User: The target is a WXG100 family type VII secretion target from an unclassified Paenibacillus.

Target sequence: MVGGYSAGTIELTPEELQETADKWRRQAQDMSRTFERIQRNFFEYTESSHSQRLVPIVWDLQMSIKQLDEWHMEHTSELVDYINQKAEDFIQADSGAQ

Starting nanobody, numbered sequentially along the chain: QVQLQESGGGLVQAGGSLRLSCAASGQLFKEHMMGWFRQAPGKEREFVALISGDEKKDYYADSVQGRFTISRDNAETTVYLQMNSLKPEDTAVYYCAAHINDGSKEGQFNFYWGQGTQVTVSS

Folding the sequences together gives this model.
């Protein structure tokens, strides 16, 4: 496990940052697939339903879930890009690249 | 990508009728719902009517049941809202909306909205 803490958080090497970004990307993709499965279930419910009052409620819920999914995917993508850029900057500075 | 364009709004006296149209451009896959929502000034957007892609089911808000009829023209990918017995309370911007599968079995459902058309019912 860990021996000690440092101010630099040595456990966060450039490679660990990239691994973290990849994990976050995969987790966001898994969540998005779950949201789409939920969307299909609600769509099928709507098509089979005779309830006039439940249909608009389900529509609003589906729209909220879709907006949440889109927001989450967009912000995760921005975070992953930021992390990968910082890891690359560190690698180039450490290698002495010009 | 699907684009929705509304038409048919305007000014009408109470008791009158209007017919709104919503033309969809782009690819409409079989699995979809299309319909109408409205928003009056200072109020939240509310559901008006929805119709399924196969036209077997239509749905109405209680406030418009019996006065409004949603329909579609399969040949032109257009959805209509026939509004009869209009009341001042029906005054709002009417938005066409669609919830459409992207064509795959595990694909995404996406929401599309038109820009809105004004309906004003004078008392």

All structures and outcomes here are computed rather than measured, with effects on binding judged by how a model rates the interface.

What does the nanobody's Y59->G do in CDR2?

Model: It scores far below the parent, the best design so far, which here is the starting one. The tyrosine hydrogen-bonds to the target's backbone at T46 and S49 and rests against its Q52 and V55. With glycine, the complex cannot be modelled reliably, perhaps because the side chain is gone and the backbone is looser.

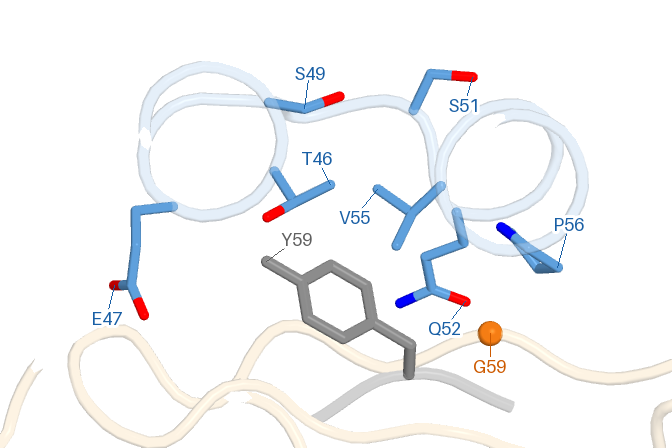
Y59->G near target T46, S49, Q52 and V55, with the old side chain gray, the new residue orange and the target's residues blue. Dashes in these pictures mark polar contacts in a single prediction; only those that persist from model to model count as bonds in the text.

User: How about K57->S, also in CDR2?

Model: This scores about level with the parent, so it is not kept. Lysine hydrogen-bonds to the target's backbone at E47 and S48, whereas the short serine only grazes E47. Those bonds appear dispensable.

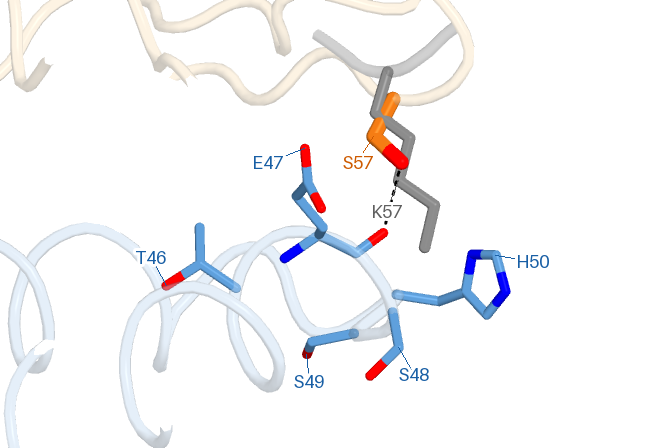
K57->S beside target E47 and S48.

User: What if the next step is Y59->V?

Model: The design scores on a par with the parent, which stays. Valine still meets target Q52 and V55, but the tyrosine's hydrogen bonds go, as does the bond from binder K57 to target E47. Set beside glycine, this suggests that nonpolar bulk matters more here than the hydroxyl.

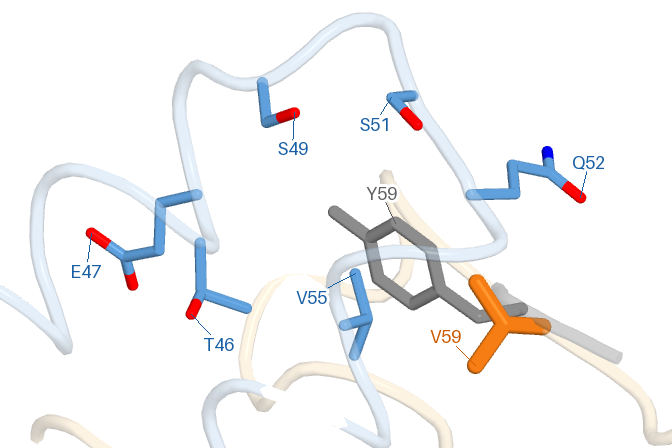
Y59->V with target T46, S49, Q52 and V55.

User: And E31->K in CDR1 together with L50->F in CDR2?

Model: The pair scores below the parent and is dropped. In the parent, E31 forms a salt bridge with target R40 and leans on F43, while L50 lies against target W59. The mutant has no trustworthy placement. Lysine could repel R40 and phenylalanine could crowd W59, but this step cannot separate the two.

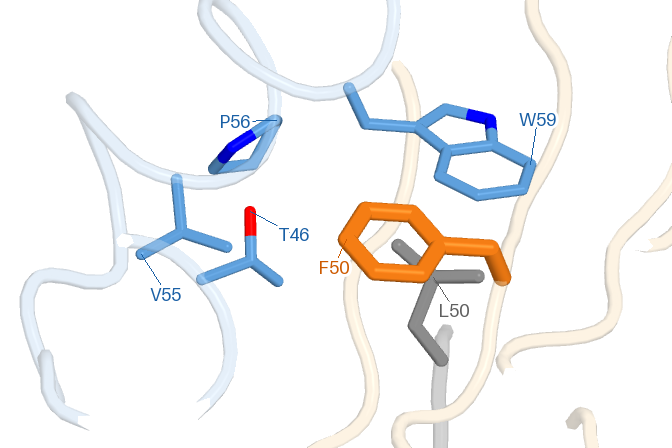
L50->F near target T46, V55, P56 and W59.

User: What happens with E31->D?

Model: It scores much the same as the parent and is not adopted. Aspartate preserves the salt bridge to target R40 and the contact with F43, although it sits near the like charge of target E47. Either acid seems to serve.

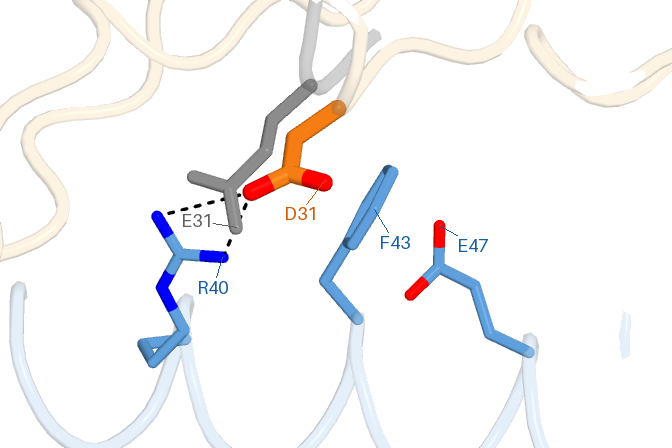
E31->D among target R40, F43 and E47.

User: How does A97->L fare, at the base of CDR3?

Model: Leucine scores below the parent, so alanine stays. The alanine's methyl group touches target W59, and with leucine the model finds no convincing arrangement. There is probably too little room beside the tryptophan for a larger group.

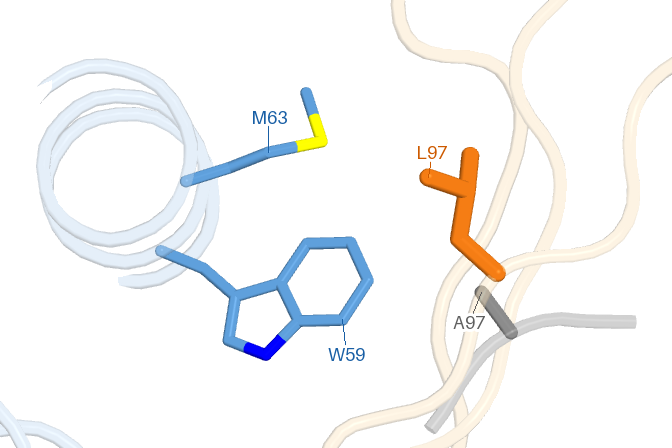
A97->L next to target W59 and M63.

User: What about F111->M in CDR3?

Model: It scores roughly even with the parent and is not carried forward. Methionine, long and flexible, reaches the same target residues as the ring: W59, Q62, M63 and K66. The nanobody does shift, losing E31's salt bridge to target R40 while its H32 meets target F43 and its F37 meets target M63.

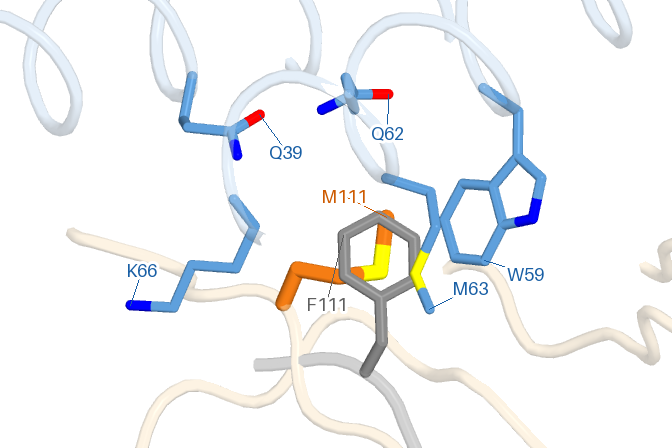
F111->M with target W59, Q62, M63 and K66.

User: What does D54->R do in CDR2?

Model: This mutation scores above the parent and is carried forward. The aspartate has no lasting contact with the target. Arginine forms a salt bridge with target E44, lies along E47 and hydrogen-bonds to it through its own backbone. Binder S52 and E55 also gain bonds to E47, while K57 loses one. A positive charge likely suits this acidic stretch of helix better than a negative one.

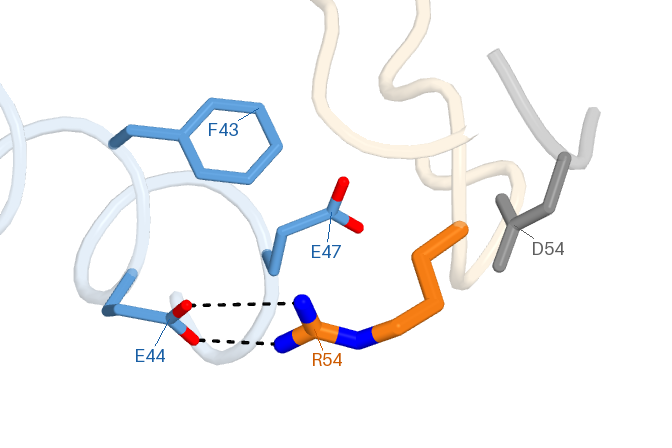
D54->R facing target F43, E44 and E47.

User: With R54 in place, how does H99->N in CDR3 do?

Model: Above the parent is where it scores, and N99 joins R54. Histidine rests against target W59 and Q62. The smaller asparagine keeps the W59 contact and hydrogen-bonds to Q62, an amide pairing that may explain the gain. Framework R45 also picks up a salt bridge with target D60, though some CDR2 contacts lapse.

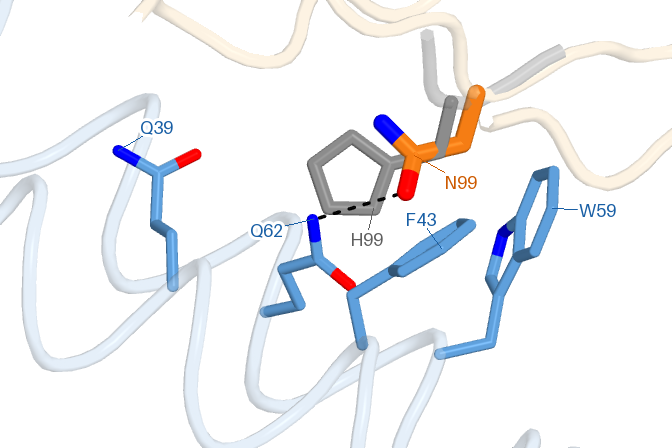
H99->N beside target W59 and Q62.

User: What comes of M33->D in CDR1 with F111->S?

Model: Together they score far below the parent and are discarded. M33 touches target F43, T46 and W59, whereas aspartate gives these up and sits near the negative charge of target E47. Serine at 111 hydrogen-bonds to target Q39 and keeps M63 and K66, but loses W59 and Q62. Either mutation could be responsible, since both replace a nonpolar side chain with a small polar one.

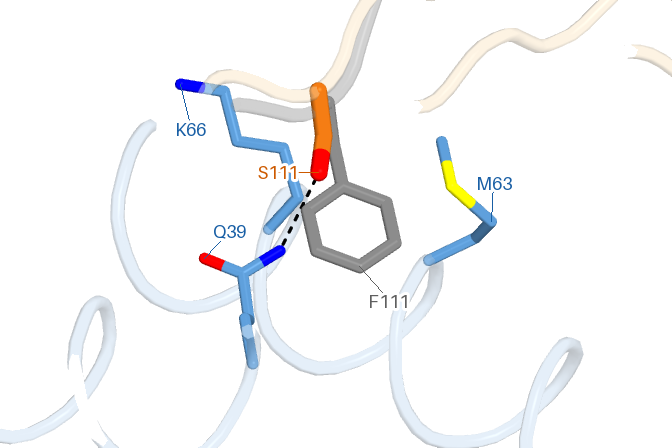
F111->S near target Q39, M63 and K66, with the old binder laid onto the new pose.

User: And M33->S alone?

Model: It scores close to the parent, which remains in place. Serine only brushes target F43 and W59, while binder G53 and K57 gain hydrogen bonds to target E47 and S49. Methionine's bulk thus looks optional, which points to the aspartate's charge or to F111->S in the previous step.

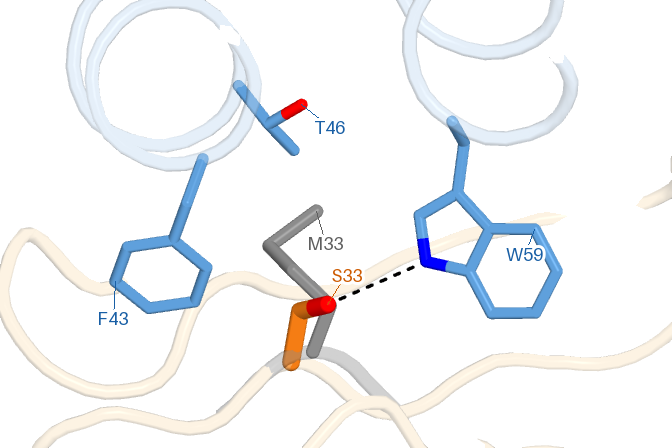
M33->S with target F43, T46 and W59.

User: What is the result of L50->Y?

Model: Tyrosine scores far below the parent and is set aside. Leucine sits against target W59, but the larger ring meets target T46 and V55 instead. The site may be too tight for an aromatic group, which would also fit the earlier pair containing L50->F.

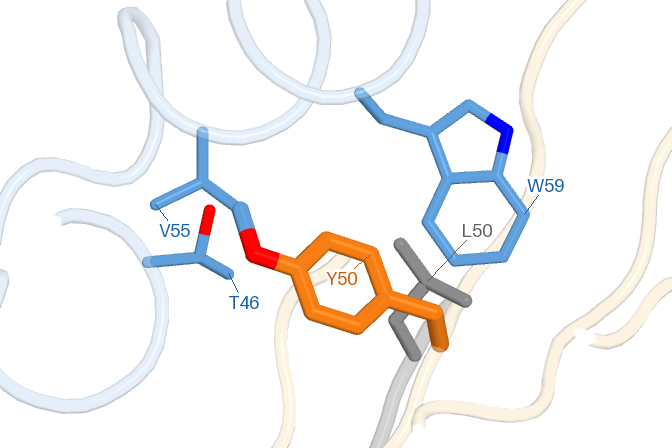
L50->Y among target T46, V55 and W59.

User: How do N101->M and F109->Y do together in CDR3?

Model: They score below the parent, and neither is kept. Methionine presses against target R40, which asparagine hardly reaches. Tyrosine retains the phenylalanine's contacts with target Q39, R40 and F43 and its backbone bond to K66, and adds E36. Elsewhere, binder R45 loses target D60 and binder N110 loses target K66. Similar losses accompany M33->S at no clear cost, so the contacts leave this drop unexplained.

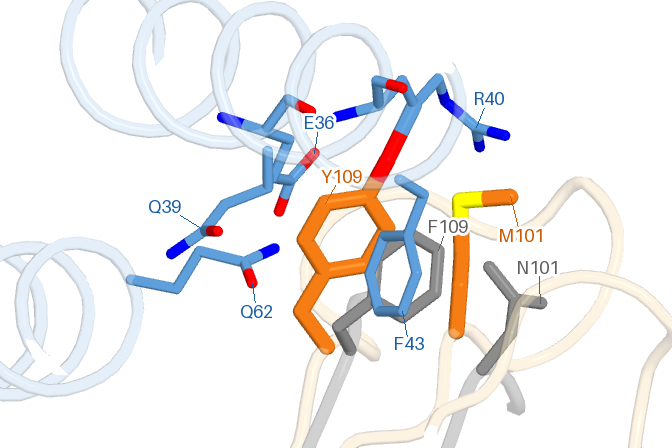
F109->Y and N101->M near target E36, Q39, R40 and F43.

User: What about A98->L with N110->Y, both in CDR3?

Model: This combination scores above the parent and takes its place. Residue 98 makes only glancing contact with target W59 before and after. At 110, a hydrogen bond to target K66 gives way to a ring lying against that lysine, whose long chain can suit an aromatic partner. Binder M33 and S52 also gain contacts with target E47. Neither mutation appears alone, so the credit belongs to the pair.

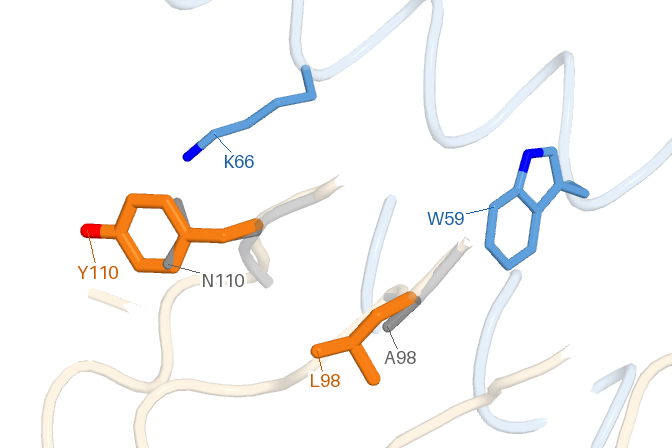
N110->Y and A98->L with target W59 and K66.

User: From there, what do L98->T and F111->I do?

Model: The result scores far below the parent, so L98 and F111 stay. Residue 98 trades a faint contact with target W59 for one with M63. Isoleucine at 111 holds target M63 and K66 but misses W59 and Q62, and binder E31 loses its bridge to target R40. The pattern at 111 resembles serine's, hinting at insufficient reach, though threonine at 98 may contribute.

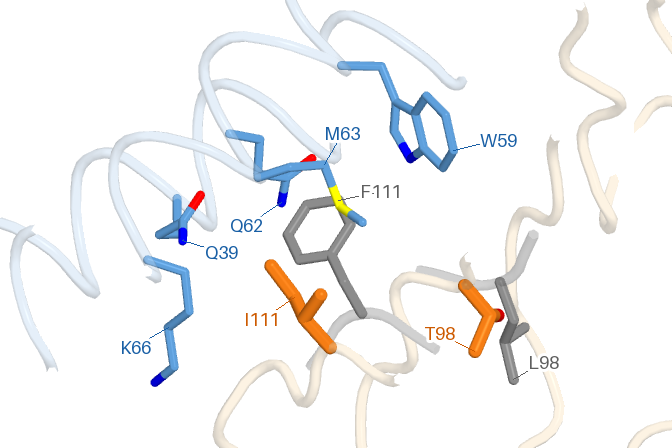
F111->I and L98->T near target W59, Q62, M63 and K66.

User: How does F109->L compare?

Model: It scores far below the parent and is rejected. Leucine still touches target Q39, R40 and F43 and keeps the backbone bond to K66. The backbone bond to target E36 disappears, as does binder E31's bridge to target R40. These changes seem modest for such a fall, but the flat phenyl ring may fit against R40 and F43 in a way leucine cannot.

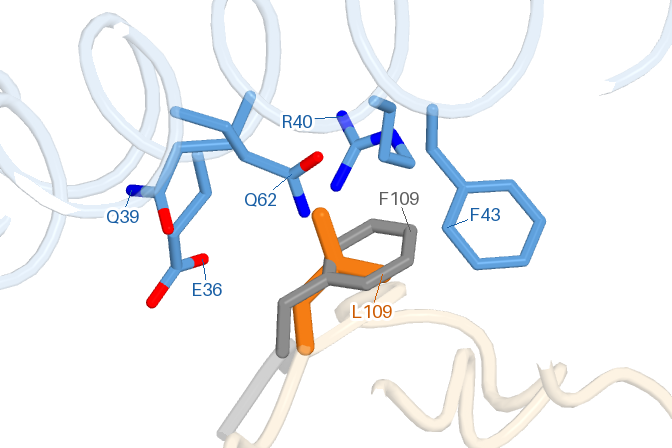
F109->L beside target E36, Q39, R40 and F43.

User: And Y59->V combined with F111->L?

Model: The double mutant scores far below the parent, which is retained. In the parent, Y59 meets target T46, Q52 and V55, and F111 spans target W59, Q62, M63 and K66. The mutant yields no dependable model of the complex. Valine is tolerated in the starting design, so leucine is the likelier cause, but the background has changed and the mutations may interact.

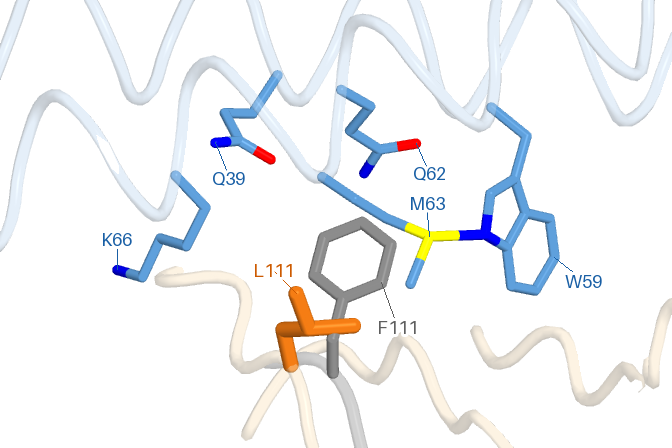
F111->L with target W59, Q62, M63 and K66.

User: What does F111->T do by itself?

Model: Threonine scores far below the parent and is not kept. Like serine and isoleucine, it touches target M63 and K66 but loses W59 and Q62, and binder R54 loses its salt bridge to target E44. This step isolates position 111. As methionine is the only tolerated replacement, the site seems to need a long or flat nonpolar side chain that reaches across the patch.

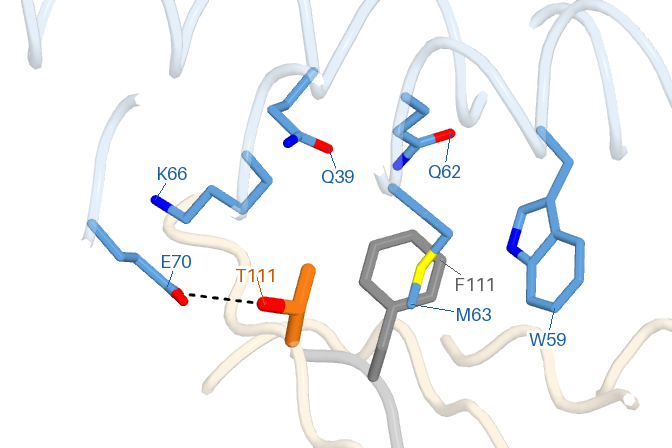
F111->T near target W59, Q62, M63 and K66.

User: Which design is best overall, and what does this target want from a binder?

Model: The best carries D54->R, A98->L, H99->N and N110->Y. It scores far above the starting nanobody, although its predicted interface is only moderately confident.

Its sequence is: QVQLQESGGGLVQAGGSLRLSCAASGQLFKEHMMGWFRQAPGKEREFVALISGREKKDYYADSVQGRFTISRDNAETTVYLQMNSLKPEDTAVYYCALNINDGSKEGQFYFYWGQGTQVTVSS

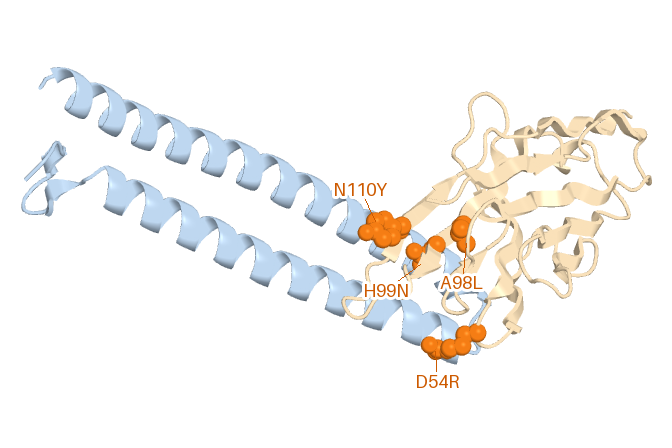
The whole final complex, with the target pale blue, the binder pale orange and the side chains that differ from the start as orange spheres.

The predictions favor a close nonpolar fit around the target's helical residues F43, W59 and M63. On the binder, that means phenylalanine at 109 against target R40 and F43, and phenylalanine, or possibly methionine, at 111 reaching target W59 and Q62. Beside target W59, they favor alanine at 97 and leucine at 50. Binder position 59 needs a side chain against target Q52 and V55, with tyrosine or valine serving in the starting design.

Around that core, they favor arginine at 54 facing target E44 and E47, asparagine at 99 bonding to target Q62, and L98 paired with Y110, whose ring lies on target K66. Either acid at 31 suits target R40, while binder positions 33 and 57 tolerate serine.

The predictions argue against glycine at 59, leucine at 97 or 109, tyrosine at 50, and short or branched side chains at 111. Lysine at 31, aspartate at 33, phenylalanine at 50, threonine at 98, methionine at 101 and tyrosine at 109 also warrant caution, though each appears only in a pair that scores below its parent.